# Redesigning a nanobody against nucleoid occlusion protein

Target, bacterial nucleoid occlusion protein: MLGQQHIIKLDIDCIRPNPAQPRRTFPTQELKELADSIASNGLLQPIVVRRDSNGYELVAGERRLRACKSLGMREVPVLITSCTERESAIFALTENLQREDLNMFEEAEGIRKLIEEWNITQEECAARLGRSQSAVANKLRLLKLPGSVRELILENHLTERHARALLRLPDVQQQKQVLELILKGQLNVQQTDQLINKILENTPKHRQHQMPIIKDMRIFENTIQHAVSTLRQTGVSAETFQTETDDYVEWVVRIPKPDSAGKKPA

Starting nanobody, numbered sequentially along its chain: QVQLAESGGGLVQPGGSLRLSCSASGGTFDIYRMGWYRQAPGKQRELVASIGSSSYAKTNYADSVKGRFTISRDNVEKRVYLEMNNLKPEDTAVYYCNADDLWDDYWGQGTQVTVSS

Folding the sequences together gives this model.
């Protein structure tokens, strides 16, 4: 009995496309070149399919299958795999992501589909793609850029590092304004980072009392209490009062002034 | 997007001949497998003949038409032809032009062929 890795011939019209893989344009010249290669050399790697209740679904080899169809082939050599629908979709998306002609946003969207639609962890996705987990995470963040910004980045051949630098800006209008400055000045990544650093230093949204300080008011409260206690140890009868509303916490520290006749502050 | 238009159908006596033509417009022609299908009343649509786009392309024929029908294509004029000889009453059907690859599947509106004594 031969093993389960047996190659058979299957009617080309019994193979359905993988619905998990995005439909994409296949350039006419690339298809012709692949078809001519298959005609001359044969199909050196079989088309990978899985069996389901409706026949056969493509797992791997979409470009080869389209080339075989353009050649008028009635049957194609296939390898039938026992993978689940989930595994089939993961293989198809992973194969597509290995293409070198994907732009940074196409790659990011494919990674998002693997993680969100097929419930792969970022760690597993990184392992399958041969990338670090941080590289996967950085790609996913690119999808936070709005489509109009993504288009300008691609049209002007800006790098992935430029795109990541723009993500440091929380406001979309700032992203567009900075993007215009990058293009006008033909700024490299270092110059772009410096520009963004300067903007963030002057932005009220990035004041030095960031979220972690705000989240734990007890640390802030303890600092105030320590200062007042230190002052009390010198013999000054300082008072503190705290008032809290829905919108803010108010701290009042009252320090009595020494008894000073005839003296007025400036 | 490919748009297909058939012509050349009609009424013919048994033993007669017809030539069907299909013109393609509105898109890329030379990447698609082209084919002729037919559907008789009350029957399923069936492949009659197909031809690939490559210089090495193979032709395929249904057993019922082998030796009588010939498919050809002209990539310059974006046309596909079906030469039908020695026609029989069982060849009576609506004949459809088809262009496809894995994802795209375009059809014409069909042309009637009737073989009747």
């Amino acid at each position: 009995m031969l093993g389960q890795q047996h190659i058979i011939k299957l009617d080309i019209d019994c193979i359905r496309p993988n619905p998990a893989q995005p439909r994409r344009t296949f350039p006419t010249q690339e298809l012709k070149e692949l078809a001519d290669s298959i005609a001359s050399n044969g199909l050196l790697q079989p088309i990978v399919v899985r069996r389901d209740s409706n026949g056969y679904e493509l797992v791997a080899g979409e470009r080869r299958l389209r080339a075989c169809k353009s050649l008028g082939m009635r049957e194609v050599p296939v390898l039938i795999t026992s993978c689940t629908e989930r595994e089939s979709a993961i293989f198809a998306l992973t194969e597509n992501l290995q293409r070198e002609d994907l732009n940074m946003f196409e790659e990011a969207e494919g990674i998002r589909k693997l993680i969100e639609e097929w419930n792969i962890t970022q760690e597993e996705c990184a392992a399958r793609l041969g990338r670090s987990q941080s590289a996967v995470a950085n790609k996913l963040r690119l999808l936070k850029l709005p489509g109009s910004v993504r288009e300008l980045i691609l049209e002007n051949h800006l790098t992935e590092r430029h795109a990541r630098a723009l993500l440091r800006l929380p406001d979309v209008q700032q992203q567009k304004q900075v993007l215009e400055l990058i293009l006008k000045g033909q700024l490299n990544v270092q110059q772009t980072d410096q520009l963004i650093n300067k903007i963030l230093e002057n932005t009220p949204k990035h004041r030095q009392h960031q979220m972690p300080i705000i989240k734990d008011m007890r640390i802030f409260e303890n600092t105030i209490q320590h200062a007042v206690s230190t002052l009390r140890q010198t013999g000054v009868s300082a008072e503190t009062f705290q008032t809290e509303t829905d919108d803010y916490v108010e701290w009042v520290v009252r320090i009595p002034k020494p008894d000073s006749a005839g003296k007025k502050p400036a | 997007q490919v748009q297909l238009a058939e012509s050349g159908g009609g009424l013919v006596q048994p033993g007669g001949s017809l030539r069907l033509s299909c013109s393609a417009s509105g898109g890329t022609f030379d990447i698609y497998r082209m084919g002729w299908y037919r559907q008789a009343p009350g029957k399923q649509r069936e492949l009659v003949a197909s031809i690939g786009s490559s210089s090495y392309a193979k032709t395929n024929y249904a057993d019922s038409v082998k030796g009588r029908f010939t498919i050809s294509r002209d990539n310059v004029e974006k046309r596909v032809y079906l030469e039908m000889n020695n026609l029989k009453p069982e060849d009576t059907a609506v004949y459809y032009c088809n262009a496809d690859d894995l994802w795209d599947d375009y059809w014409g509106q069909g042309t009637q062929v009737t073989v009747s004594s």

All structures and outcomes below are predictions from a structural model, plausible but untested by experiment.

## Round 1: R33E/D101T/W103D

R33E/D101T/W103D ranks lower than the starting nanobody, which remains the template. The mutations reverse a charge in CDR1, remove an acid from CDR3 and replace a nearby aromatic ring with another acid. Neither design is placed reliably on the target, so contacts cannot explain the drop.

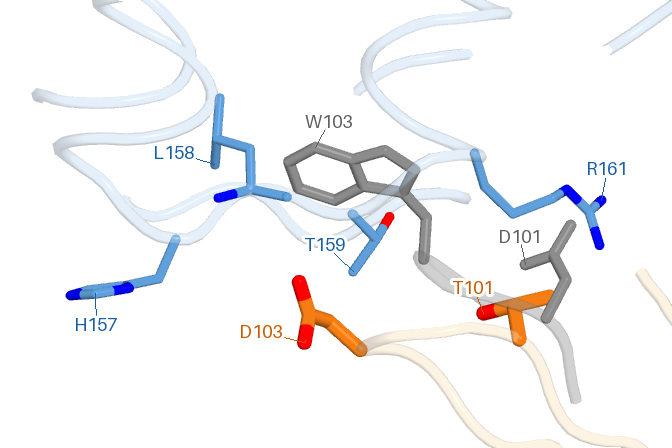
W103D and D101T near target His157, Leu158, Thr159 and Arg161, with the old binder overlaid on the new pose (old side chains gray, new ones orange, target residues blue). Only one of the repeated predictions is pictured each time, with dashes for its possible hydrogen bonds; the text counts only contacts that most of the models share.

## Round 2: S53D

With S53D, predicted binding is weaker. A small hydroxyl side chain in CDR2 becomes a carboxylate, but the binding mode is uncertain both before and after, leaving no structural explanation.

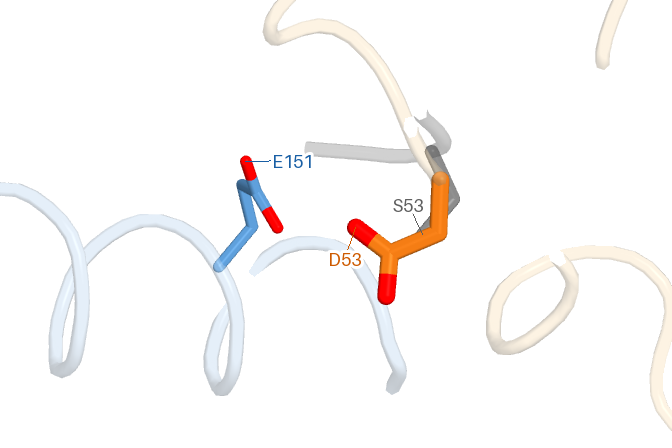
S53D near target Glu151, with the old binder overlaid on the new pose.

## Round 3: K58I

K58I raises predicted affinity sharply and becomes the template. The nanobody now adopts a defined position, in which Ile58 of CDR2 forms a main-chain hydrogen bond with the backbone of target Leu71 and rests against target Gly72 and Met73.

Lysine could make the same backbone bond, so the gain probably comes from the side chain. A compact, branched hydrocarbon may suit this loop better than a flexible cation, particularly with target Arg74 close by.

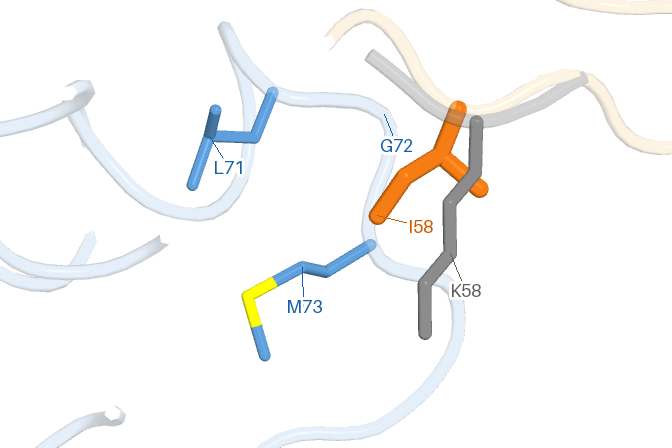
K58I beside target Leu71, Gly72 and Met73.

## Round 4: F29E/Y56N/L102W

F29E/Y56N/L102W is predicted to be very damaging. Binder position 29 has no stable contact either way. Binder Tyr56 lies against target Asp36 and Ala39, whereas Asn56 hydrogen-bonds to the former and still touches the latter. In CDR3, Trp102 keeps the leucine's contacts with target Glu62, Leu65 and Arg66 but trades Pro17 for Lys69.

Elsewhere, binder Tyr32 and Ser54 gain contacts around target Ser70, while CDR1 loses others, including the salt bridge from its Asp30 to target Lys32. This rearrangement may be the cost, though no single mutation can be blamed.

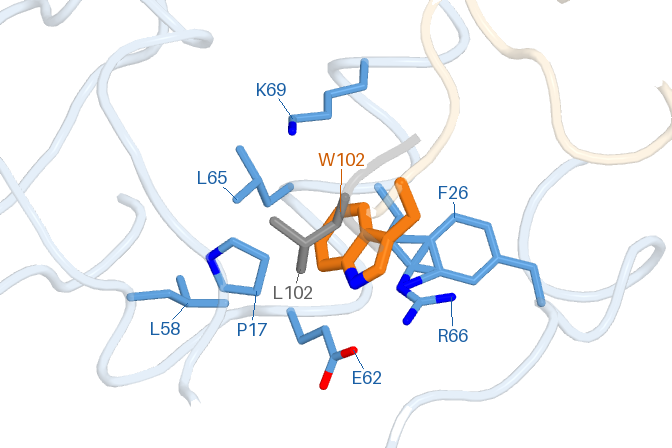
L102W among target Pro17, Glu62, Leu65, Arg66 and Lys69.

## Round 5: Y32L/S55E/L102W

Y32L/S55E/L102W leaves predicted binding about the same, and the template stays. Binder Leu32, like the tyrosine, has no lasting contact, and Glu55 loses the serine's faint touch on target Asp36. Binder Trp102 retains all the leucine's partners and adds target Ile15, Arg16 and Leu58.

Binder Asp100 now leans on target Lys69, but the salt bridge from binder Asp101 to target Arg66 gives way to a backbone hydrogen bond. Gains and losses may cancel.

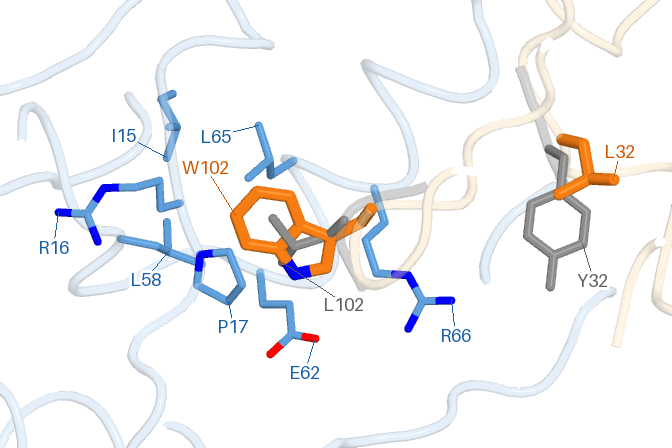
L102W and Y32L with target Ile15, Arg16, Pro17, Leu58 and Arg66.

## Round 6: D30G/G52Q/A57V

Predicted affinity falls steeply with D30G/G52Q/A57V, and the binding mode becomes uncertain. Glycine at binder position 30 cannot keep the salt bridge to target Lys32. In the template, binder Gly52 grazes target Ser70 to Gly72 and binder Ala57 grazes target Leu71, so larger side chains might also crowd this surface.

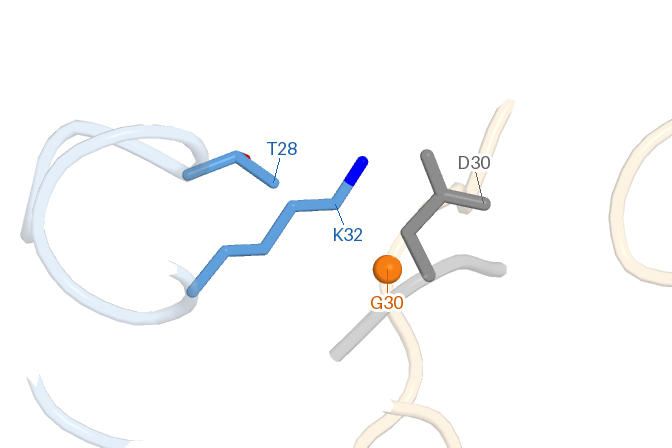
D30G near target Thr28 and Lys32, with the variant overlaid on the template's pose.

## Round 7: Y56K

Y56K is predicted to be tolerated, without a gain that would change the template. Binder Lys56 keeps the contact with target Ala39, gives up Asp36 and hydrogen-bonds to Ser40, while binder Ile58 settles against target Leu71. The aromatic ring appears dispensable.

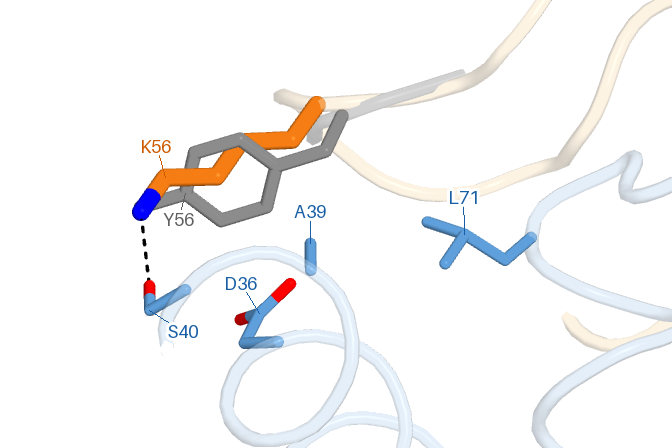
Y56K with target Asp36, Ala39, Ser40 and Leu71.

## Round 8: S55K

S55K ranks level with the template and is not kept. Serine and lysine at this CDR2 position both merely brush target Asp36. No salt bridge forms, which may be why the added charge brings nothing.

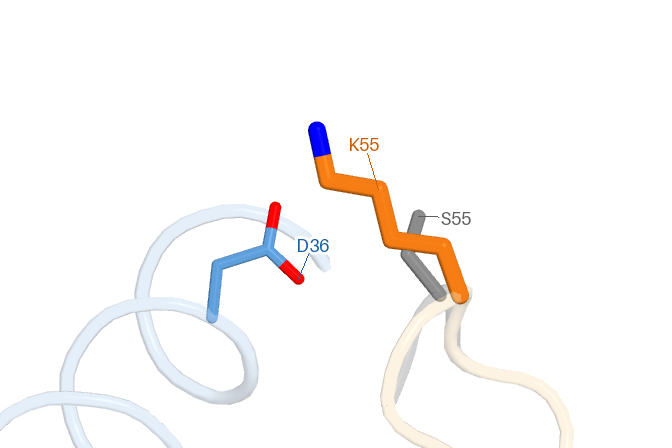
S55K near target Asp36.

## Round 9: R33K/G52D/W103D

R33K/G52D/W103D is predicted to impair binding severely, leaving no reliable placement. In the template, binder Arg33 pairs with target Asp13, while binder Trp103 covers target Pro17 and Arg23 and hydrogen-bonds to Glu62.

Lysine preserves the charge at 33, but aspartate at 103 removes a broad ring and could repel target Glu62. Crowding at binder position 52 is another possible cause.

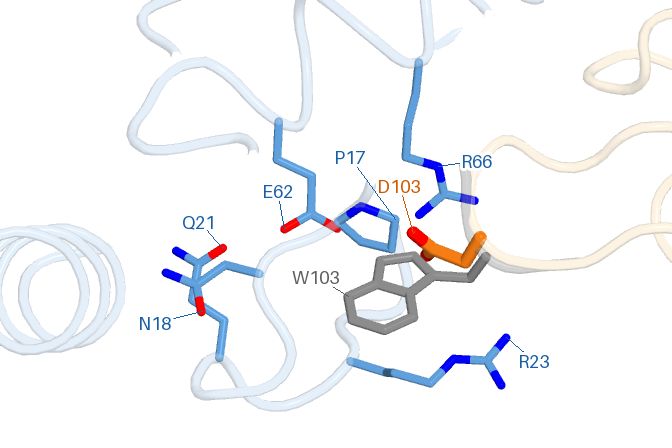
W103D near target Pro17, Arg23 and Glu62, with the variant overlaid on the template's pose.

## Round 10: R33Y/D100E/D101F

R33Y/D100E/D101F ranks far lower and has no well-defined binding mode. The template's Arg33, Asp100 and Asp101 form salt bridges with target Asp13, Lys69 and Arg66, respectively. Neutral aromatic rings cannot replace those charges, and glutamate lengthens the remaining acid. Disturbing these pairs together plausibly explains the loss.

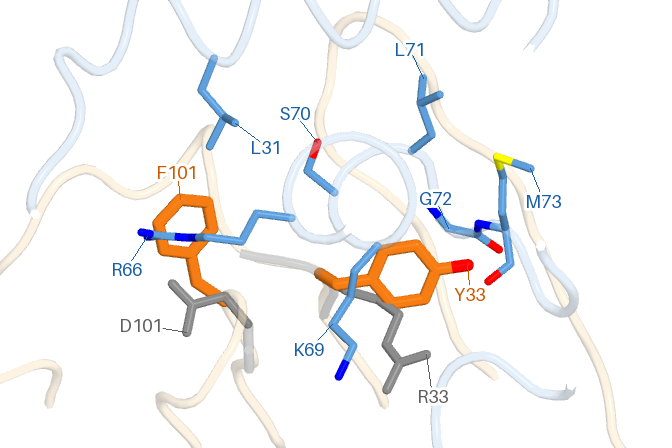
R33Y and D101F near target Arg66, Lys69 and Ser70, with the variant overlaid on the template's pose.

## Round 11: Y56H

Predicted affinity holds steady with Y56H, so the template is unchanged. The smaller ring still meets target Ala39 but no longer lies against Asp36. As with lysine, giving up that contact seems to cost little.

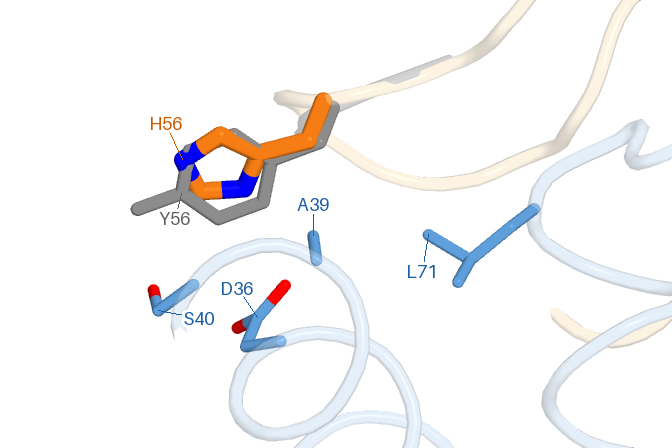
Y56H with target Asp36, Ala39, Ser40 and Leu71.

## Round 12: D30S/S53K/Y56E

For D30S/S53K/Y56E, predicted binding is much weaker and the placement is unreliable. Binder Ser30 lacks the charge that pairs with target Lys32. A long lysine replaces binder Ser53, which hydrogen-bonds to the backbone of target Ser70, and binder Glu56 would bring an acid near target Asp36. Any of these could contribute.

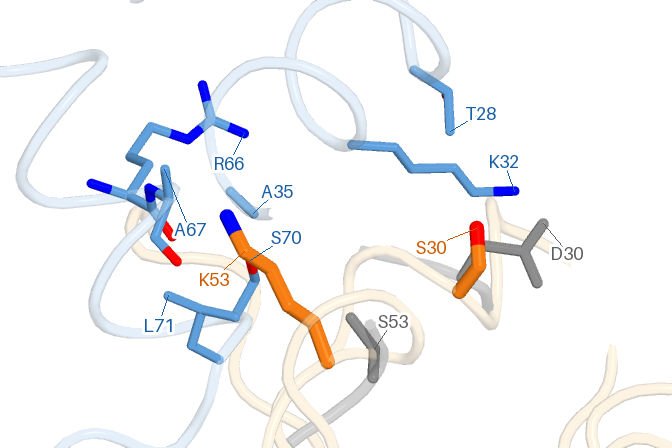
D30S and S53K near target Lys32, Ser70 and Leu71, with the variant overlaid on the template's pose.

## Round 13: R33K/Y56D/A57V

R33K/Y56D/A57V causes a large fall in predicted affinity, with no dependable pose. Binder Lys33 could in principle keep the arginine's salt bridge to target Asp13. Repulsion between binder Asp56 and target Asp36, or crowding of target Leu71 by binder Val57, seems likelier, but neither is tested alone.

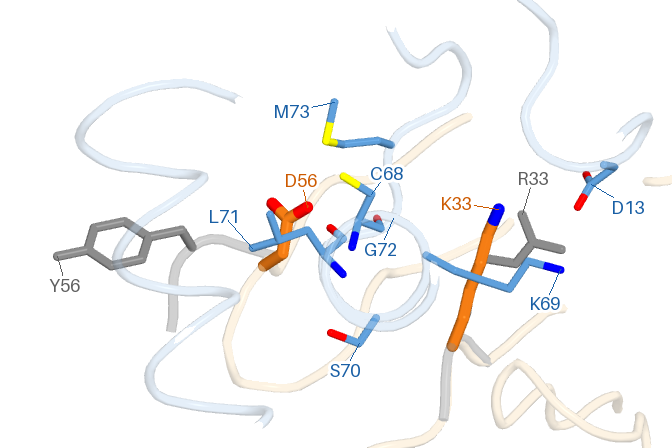
R33K and Y56D with target Asp13 and Cys68 to Met73, the variant overlaid on the template's pose.

## Round 14: Y32L/L102W/D105N

Y32L/L102W/D105N is predicted to improve binding and becomes the template. Binder Leu102 touches target Pro17, Glu62, Leu65 and Arg66. The larger tryptophan extends this to Ile15, Arg16 and Leu58 and hydrogen-bonds to Glu62, suiting a patch that mixes nonpolar and charged groups. Binder Asp100 gains packing against target Lys69, while binder Asp101 loses its salt bridge to target Arg66.

Binder positions 32 and 105 have no persistent contacts before or after. Round 5 shares Y32L/L102W without a gain, so adding D105N or omitting S55E appears to matter, perhaps by allowing the new hydrogen bond.

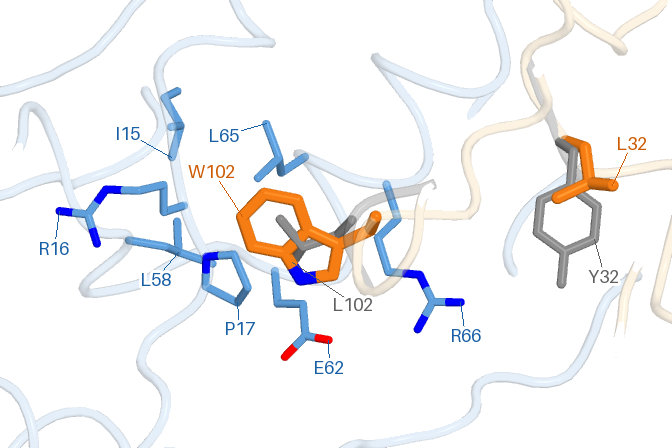
L102W and Y32L with target Ile15, Pro17, Leu58, Glu62 and Leu65.

## Round 15: G52S

G52S alone is predicted to be highly damaging, and the defined pose disappears. Binder Gly52 only skims target Ser70, Leu71 and Gly72, yet even a small side chain is costly. There may be no room for one, or CDR2 may need glycine's backbone freedom. Either would fit the glutamine and aspartate variants in rounds 6 and 9.

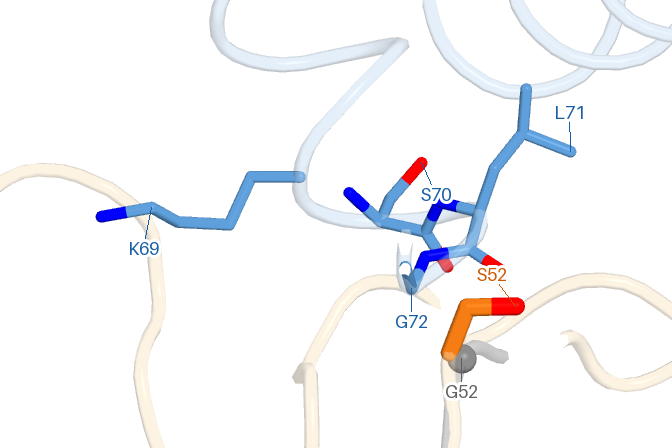
G52S near target Lys69 to Gly72, with the variant overlaid on the template's pose.

## Round 16: F29E/R33K/S55E

With F29E/R33K/S55E, predicted binding is stronger, and all three mutations are kept. Binder Glu55 exchanges the serine's marginal contact with target Asp36 for a salt bridge to target Lys32. Binder Lys33 preserves the bridge to target Asp13 and leaves target Lys69 and Gly72, though it approaches another positive charge, target Arg74. Binder position 29 still has no stable partner.

Binder Leu32 now nestles against target Arg66, Lys69 and Ser70, while binder Thr28 and Ile31 lose contacts. Each mutation also occurs in an earlier neutral or damaging combination, so the benefit probably depends on context.

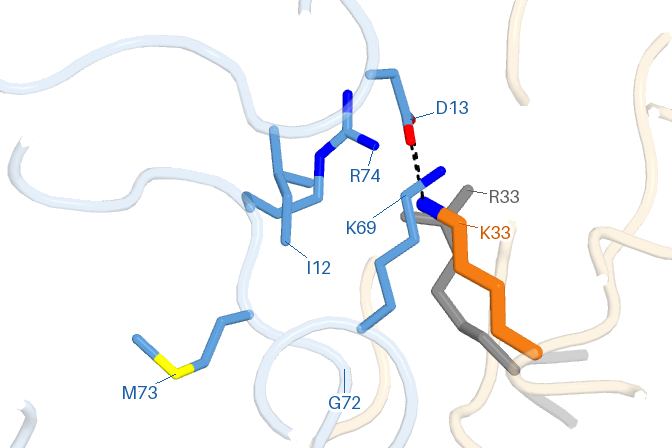
R33K among target Asp13, Lys69, Gly72 and Arg74.

## The final design

The best design comes from round 16 and carries F29E/Y32L/R33K/S55E/K58I/L102W/D105N. It ranks far higher than the start, and its interface is predicted with moderate confidence.

Final sequence: QVQLAESGGGLVQPGGSLRLSCSASGGTEDILKMGWYRQAPGKQRELVASIGSSEYAITNYADSVKGRFTISRDNVEKRVYLEMNNLKPEDTAVYYCNADDWWDNYWGQGTQVTVSS

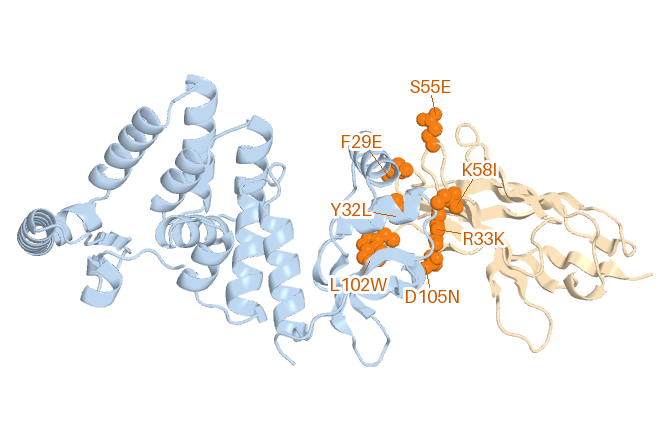
The final complex, with the target pale blue, the binder pale orange and side chains that differ from the start as orange spheres.

## What this target wants from a binder

The predictions favor a CDR2 that fits closely along target Ser70 to Gly72. Isoleucine at binder position 58 and glycine at 52 have the clearest support from single mutations. Binder Ser53, Ser54 and framework Asn60 hydrogen-bond to this stretch of backbone, and the small Ala57 rests on target Leu71.

In CDR3, the favored design has large aromatics at 102 and 103, around target Pro17 and Glu62, and acids at 100 and 104 for target Lys69 and Arg23. It also places a positive residue at binder 33 for target Asp13, an acid at binder 55 for target Lys32, and a leucine at binder 32 against the target helix bearing Arg66. These preferences rest on modelled contacts and combined mutations.

Binder position 56 accepts tyrosine, histidine or lysine. The predictions argue against any side chain at 52 and, less certainly, against acids at 56 or 103, extra bulk at 53 or 57, and removing several salt bridges at once.